A minibinder for a Haloglomus copper-binding protein

The surface this binder covers is made mostly of loops, along with a short helix and parts of strands, and it mixes charged side chains with aromatic and aliphatic ones. It belongs to a plastocyanin/azurin family copper-binding protein from Haloglomus. The binder has 80 residues and meets the target with its second and third helices.

Target sequence: MERPTRTDRRGFLTRAAGVGTLAGLAGCLGLGGGSGGEGYGDHFADVEDAGEPVDATGEAAVTVAVGAGDGFDFDPIKMDVSPGTTITWEWTGNGGQHVVDFEDRNWESSYSKRAGHTYERTVQQAGYYKYFCEPHLSLGMKGGFRVVE

Starting binder: DELERMLREMKDLLKDEKYEGYKNNLKKFIKMVKDLMAEEEKLEKKKSGGGPSKEEERLLKRREIIIEDWRDFLAERESQ

This is the structural model for those sequences.
Amino acid sequence: MERPTRTDRRGFLTRAAGVGTLAGLAGCLGLGGGSGGEGYGDHFADVEDAGEPVDATGEAAVTVAVGAGDGFDFDPIKMDVSPGTTITWEWTGNGGQHVVDFEDRNWESSYSKRAGHTYERTVQQAGYYKYFCEPHLSLGMKGGFRVVE
Amino acid sequence: DELERMLREMKDLLKDEKYEGYKNNLKKFIKMVKDLMAEEEKLEKKKSGGGPSKEEERLLKRREIIIEDWRDFLAERESQ
């Protein structure tokens, strides 16, 4: 399975262009300096090419692939969603057994290796949500989303 | 130890032409097993003798998953 944010030339390209322009207020956003903790803290510090969040605000529903790439990624890795978005994690069947396990919450999917297996949440509360696949944690198999205000 | 045997097998398969298209997967399995063995060793050294900790239970589950996934990986490749 391919990651839509890296090879997809549809709406995500417009997101990148828009973000770059307005985030250009960024002369003041030298946040990169000392903060490091822009809601995800160091959750993605060991994740190669975690990239920028996919903008999924305004969507009623979104899908995250479990076992993307060579089988050990969530795709998208990071995203911004609106309150009330239904997020569906869908297993690709690649990479062996996976789980969606949330940091600091009591939310955990079943383990599965079956293509088409799903786990679903609808999330209202604004904030940052961090999750990972425990068996593949050493490979950096992590994800997250931000529910915007 | 089963993980040691698996690790040797994985390294041998890195040199096997049949597995040329799977080198990235093999390297990832090798990394997972090496990291698990390191985590298990650290846990054993600080074990206080009480019942199994949540950390110990988590590592045992991870071990089970990695072993099963490796077996499945091999079985799929042997069946073509």

All structures and outcomes here are computed, so any change in binding is a prediction and not a measurement. Each candidate adds mutations to the parent sequence, the best binder so far, and is compared with it.

The first candidate combines D35E, K61A and D72E. Binder Asp35 in helix 2 lies against target Ser138, while in helix 3 Lys61 rests on target Tyr111 and Asp72 forms a salt bridge with target Lys113. By the score the candidate is far inferior. It cannot be placed reliably on the target, so there are no new contacts to read, and no single mutation can be blamed.

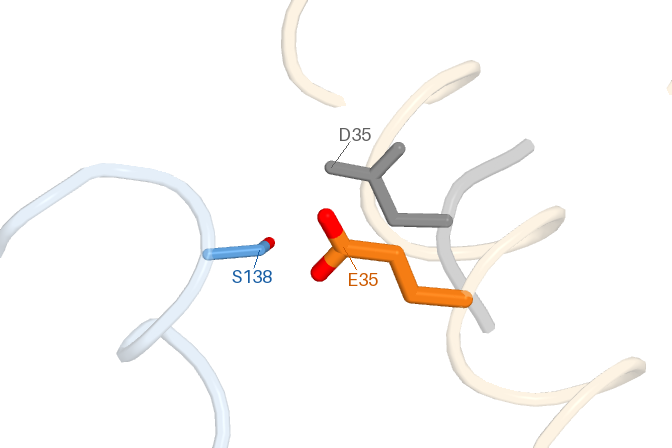
D35E beside target Ser138, with the old side chain in gray, the new one in orange and the target in blue. Only one of the repeated predictions is pictured each time, with dashes for its possible hydrogen bonds; the text counts only contacts that most of the models share.

I65V removes one carbon from a helix 3 side chain that sits among target Gln97, Tyr111 and Pro135. This candidate is superior by the score and becomes the parent sequence. Valine keeps all three contacts, and binder Asp69, already bonded to the backbone of Gln97, gains another hydrogen bond to that residue. The smaller side chain may let the helix settle more comfortably.

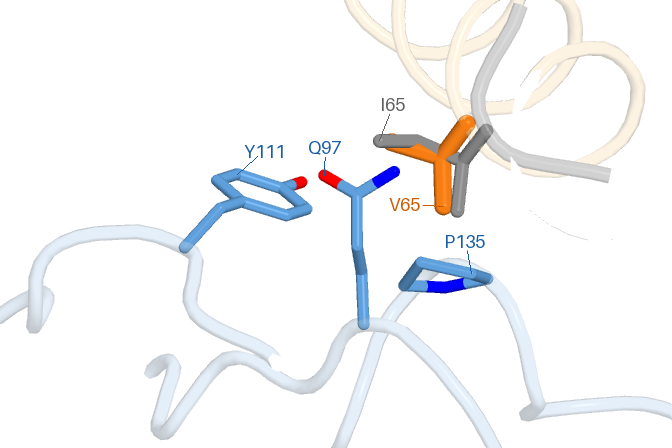
I65V among target Gln97, Tyr111 and Pro135.

Next come R58L, E68T and D72E, all in helix 3. Binder Arg58 is paired with target Glu134, Glu68 hydrogen-bonds to target Gln97, and Asp72 is paired with target Lys113. The result is inferior by the score. Glu72 keeps the salt bridge, but Leu58 and Thr68 hardly reach their partners, and binder Asp69 loses its added contacts with Gln97. The thinner polar network is a plausible cause.

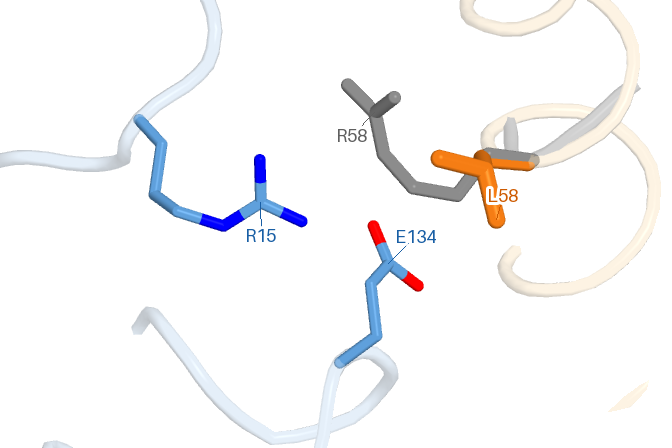
R58L with target Arg15 and Glu134, the old binder overlaid on the new pose.

R58Q alone takes the charge from the binder arginine that pairs with target Glu134. The score is essentially unchanged, and the parent sequence stays. Glutamine still lies against Glu134 without the salt bridge, which suggests that this charge pair contributes little.

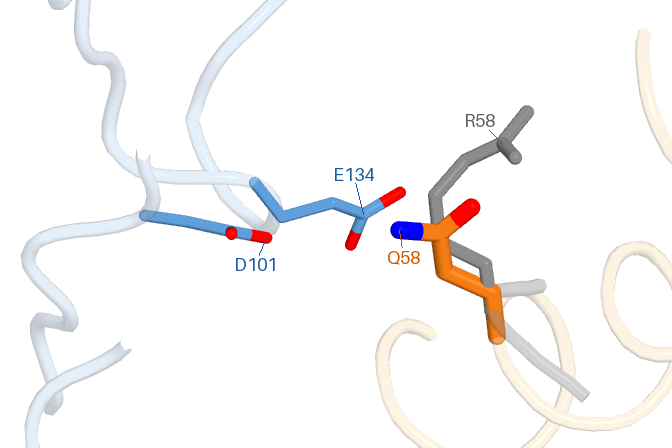
R58Q near target Asp101 and Glu134.

D72Q likewise neutralizes binder Asp72, the partner of target Lys113. Here the score rates the candidate inferior. Glutamine touches the lysine and hydrogen-bonds to it, but that apparently does not replace the attraction between opposite charges.

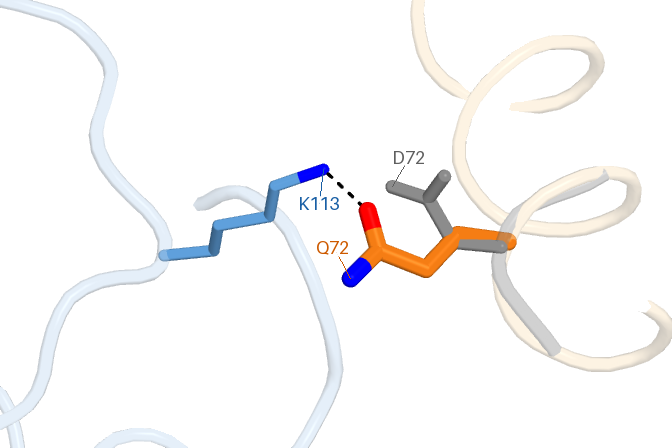
D72Q beside target Lys113.

R58N, K61W and R62H alter one stretch of helix 3, where both arginines form salt bridges with target Glu134, Arg62 also touches target Pro135, and Lys61 meets target Tyr111. The combination proves far inferior by the score and yields no trustworthy binding arrangement. Lost positive charge and the bulk of tryptophan are possible causes that cannot be separated.

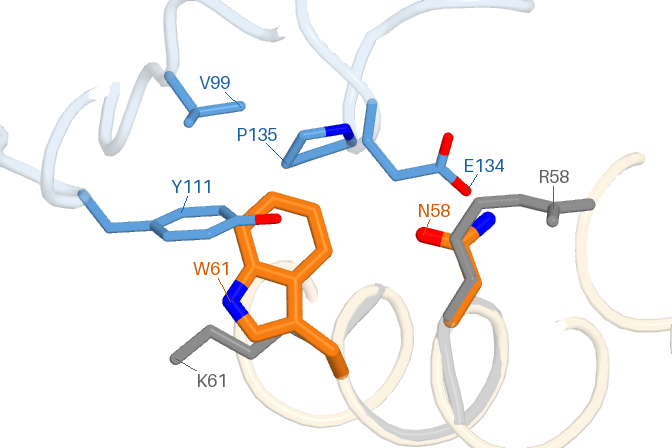
K61W and R58N, overlaid on the earlier design's pose, with target Val99, Tyr111, Glu134 and Pro135.

K61R exchanges the binder lysine on target Tyr111 for another long, positive residue. The candidate is level with the parent sequence by the score and is not kept. Arginine leans on the same ring and seems to do the same job.

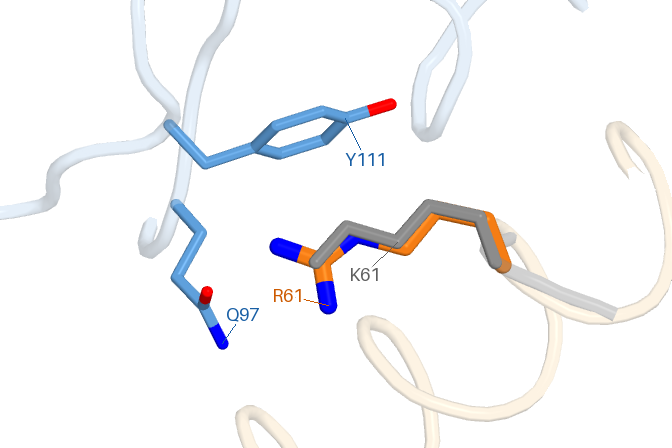
K61R with target Gln97 and Tyr111.

In helix 2, K28Y replaces a lysine that pairs with target Asp70 and lies across target Phe72 and Leu139. The score barely moves, so the lysine remains. Tyrosine covers the same hydrophobic residues and hydrogen-bonds to Asp70, while binder Arg58 gains a salt bridge with target Asp101. Either side chain appears able to serve this mixed site.

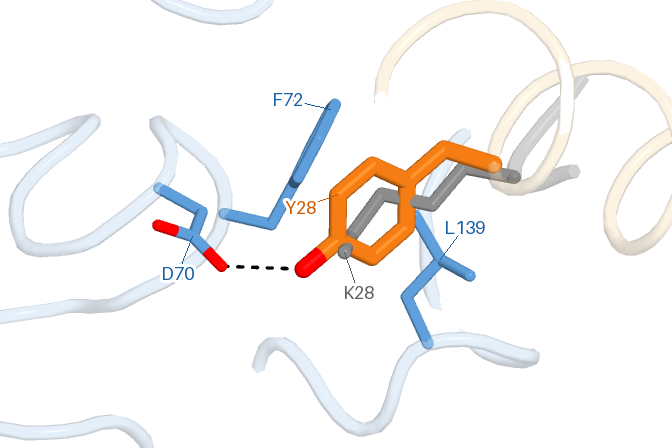
K28Y with target Asp70, Phe72 and Leu139.

Another candidate joins R58N, K61R and D69N. Binder Arg58 and Lys61 face target Glu134 and Tyr111, and Asp69 nestles against target Gly96 and Gln97, hydrogen-bonding to the latter. It is far inferior by the score. Asn69 bonds instead to target His136 and the backbone of Gly95, Asn58 only grazes Glu134, and binder Val65 leaves Tyr111. New salt bridges from binder Arg61 to target Glu108 and from binder Glu68 to target Lys113 do not compensate. Since K61R alone is neutral, suspicion falls on the two asparagines.

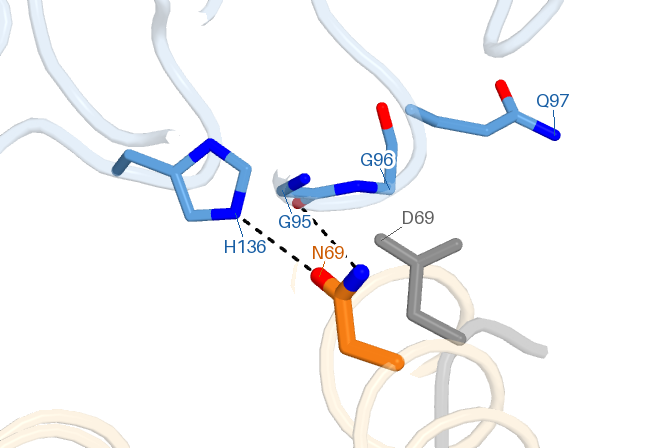
D69N with target Gly95, Gly96, Gln97 and His136.

N25H, E39K and R62A involve both helices. Asn25 and Glu39 in helix 2 have no regular partner on the target, whereas Arg62 pairs with target Glu134 and touches target Pro135. The score finds this candidate superior, and all three mutations enter the parent sequence. His25 reaches target Phe72, Lys39 forms a salt bridge with Glu134, and Ala62 still touches Glu134 and Pro135. Binder Arg58 moves its salt bridge to target Asp101, while binder Lys31 and Ile66 gain contacts with target Ser138 and Pro135, respectively. Wider coverage and rearranged charge pairs probably help, but the credit belongs to the set.

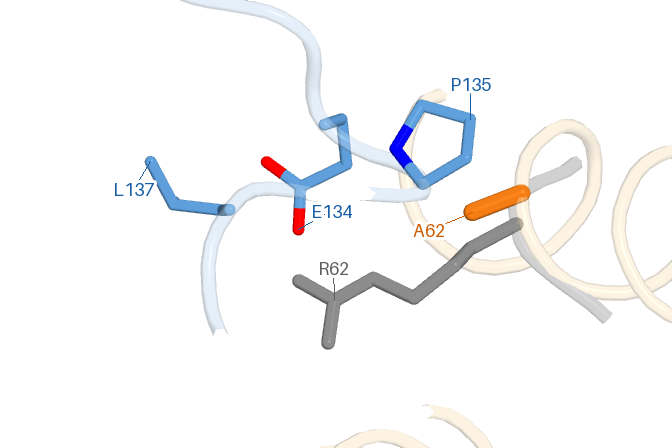
R62A with target Glu134, Pro135 and Leu137.

G21P, in a binder loop, comes with F29Y and K45A in helix 2, all at positions without lasting target contact. By the score it is a tie, and the parent sequence stands. The new residues also stay clear of the target, which likely explains their indifference.

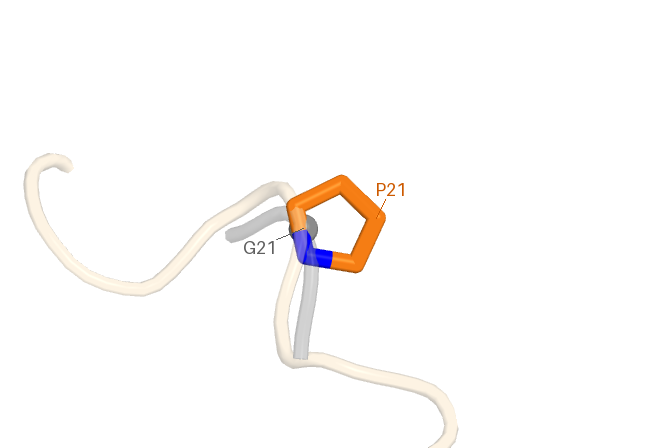
G21P, with no target residue close enough to draw.

H25Y, D35Q and K61H change the binder residues touching target Phe72, Ser138 and Tyr111, respectively. This set is inferior by the score. Each replacement keeps the same partner, so the contacts do not explain the decline.

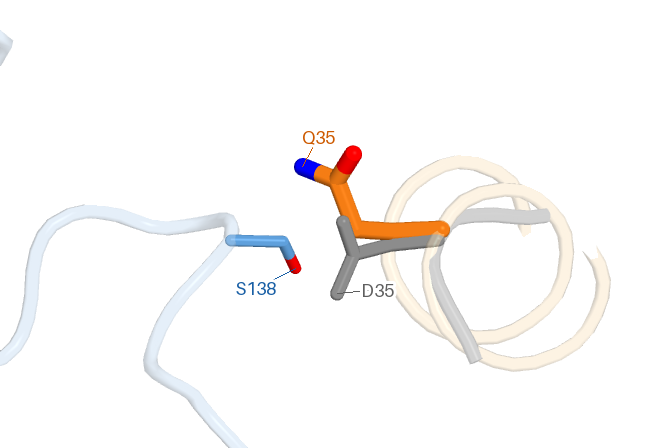
D35Q beside target Ser138.

K31D, E68S and D72L follow. Binder Lys31 lies along target Ser138 and Leu139, Glu68 bonds to target Gln97, and Asp72 pairs with target Lys113. Judged by the score, the candidate is inferior. All three replacements make only marginal contact, and binder Asp69 loses its added hold on Gln97. Aspartate and serine are probably too short, and leucine offers the lysine no charge.

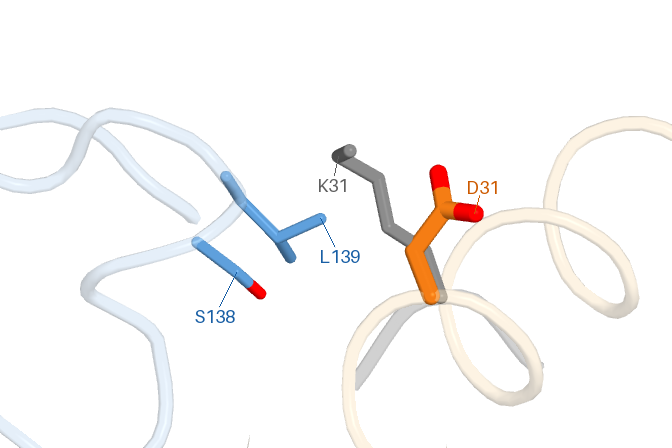
K31D with target Ser138 and Leu139.

V65W puts a large aromatic ring where binder valine fits among target Gln97, Tyr111 and Pro135. The score marks it as far inferior. Tryptophan touches Gln97 and Tyr111 but not Pro135, and binder Glu68 and Asp69 each lose a hydrogen bond to Gln97, though binder Lys61 gains a salt bridge with target Glu108. The ring probably props the helix away from the loop, in keeping with the preference for valine over isoleucine.

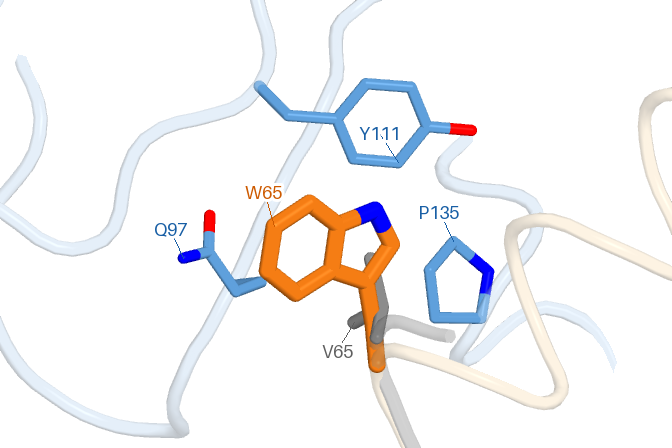
V65W among target Gln97, Tyr111 and Pro135.

D35Q, R58N and K61M remove three binder charges. Asp35 touches target Ser138, Arg58 pairs with target Asp101 and lies on target Phe132 and Glu134, and Lys61 rests on target Tyr111. The outcome is inferior by the score. Gln35 adds a hydrogen bond to the Ser138 backbone, Met61 stays on Tyr111, and binder Lys54 pairs with Asp101. However, Asn58 leaves Phe132 and only hydrogen-bonds to Asp101, and binder Asp69 loses its added contacts with Gln97. These losses may outweigh the gains.

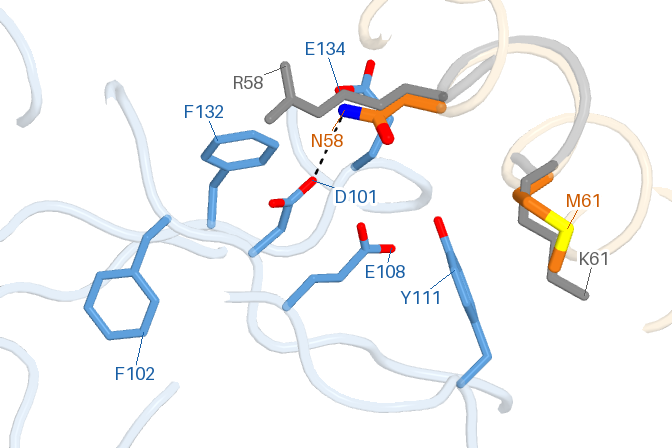
R58N and K61M with target Asp101, Phe102, Glu108, Tyr111, Phe132 and Glu134.

E9Q neutralizes a helix 1 glutamate that does not engage the target. The score registers no real difference, and the mutation is dropped. Glutamine finds no partner either.

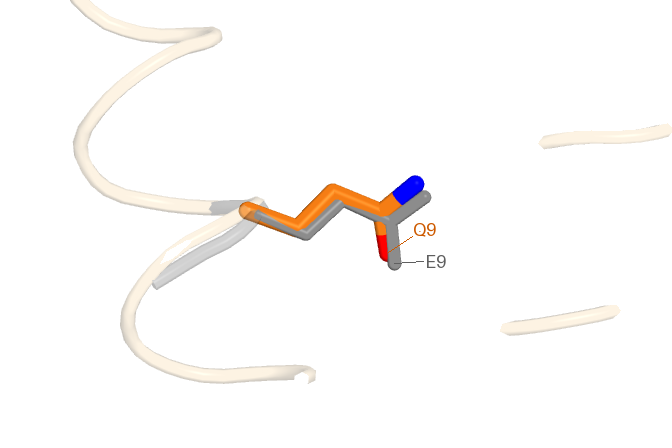
E9Q, with no target residue near enough to show.

K11L and K27R, at noncontacting positions in helices 1 and 2, accompany D72E, which lengthens the binder acid paired with target Lys113. The candidate matches the parent sequence by the score and does not replace it. Leu11 and Arg27 remain off the interface, and Glu72 preserves the salt bridge.

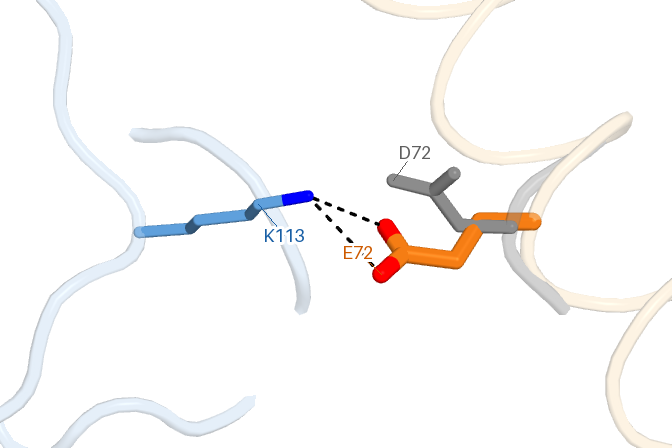
D72E beside target Lys113.

D72E by itself changes only the reach of that acid toward target Lys113. The two sequences are comparable by the score, so aspartate stays. The salt bridge persists, and the contrast with D72Q suggests that charge matters more here than length.

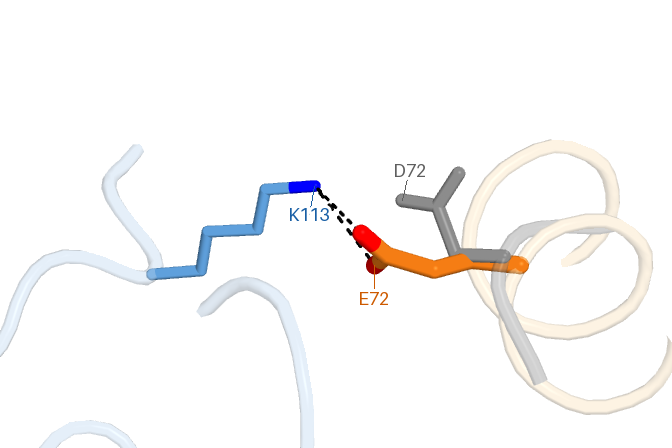
D72E alone, with target Lys113.

R8K and L74V, at noncontacting positions in helices 1 and 3, are combined with D72E opposite target Lys113. This candidate is neither superior nor inferior by the score, and is set aside. Lys8 and Val74 find no partners, the salt bridge holds, and binder Lys31 slips off target Ser138 at no evident cost.

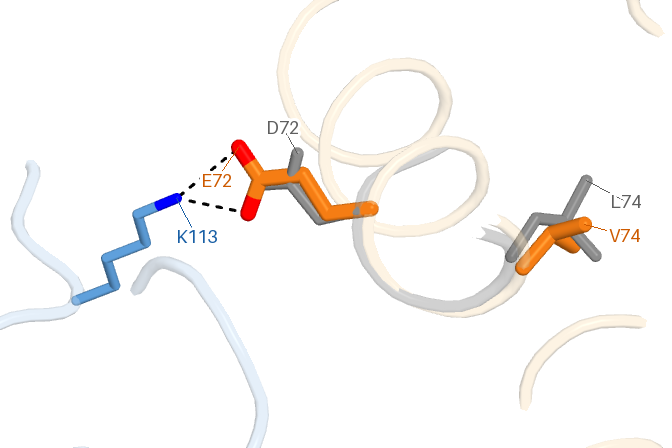
D72E and L74V, with target Lys113.

The best design overall carries N25H, E39K, R62A and I65V. It is far superior to the starting binder by the score, and its interface is predicted with confidence.

Final binder: DELERMLREMKDLLKDEKYEGYKNHLKKFIKMVKDLMAKEEKLEKKKSGGGPSKEEERLLKAREVIIEDWRDFLAERESQ

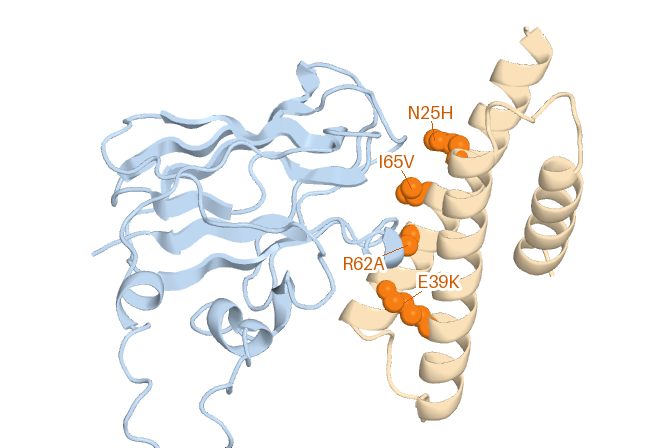
The final complex, with the target in pale blue, the binder in pale orange and the changed side chains as orange spheres.

For this target, the predictions favor a compact hydrophobic residue at binder position 65, set among target Gln97, Tyr111 and Pro135, and an acid of either length at position 72 for target Lys113. They also support keeping binder Glu68 and Asp69 bonded to target Gln97, although neither was changed alone. Long side chains suit binder positions 58 and 61, with arginine or glutamine at the first (compared while it faced target Glu134) and lysine or arginine at the second.

On helix 2, the modelled interface covers target Phe72 and Leu139, with lysine or tyrosine at binder position 28 also reaching target Asp70, and binder Lys31 and Met32 lying against Leu139. Binder His25, Lys39 and Ala62 are favored as a group, adding a contact with target Phe72 and supplying the charge partner for target Glu134 from helix 2. The predictions argue against bulk at position 65, a neutral residue at 72, and combinations that loosen the hold on target Gln97. Mutations that stay away from the interface bring no predicted gain.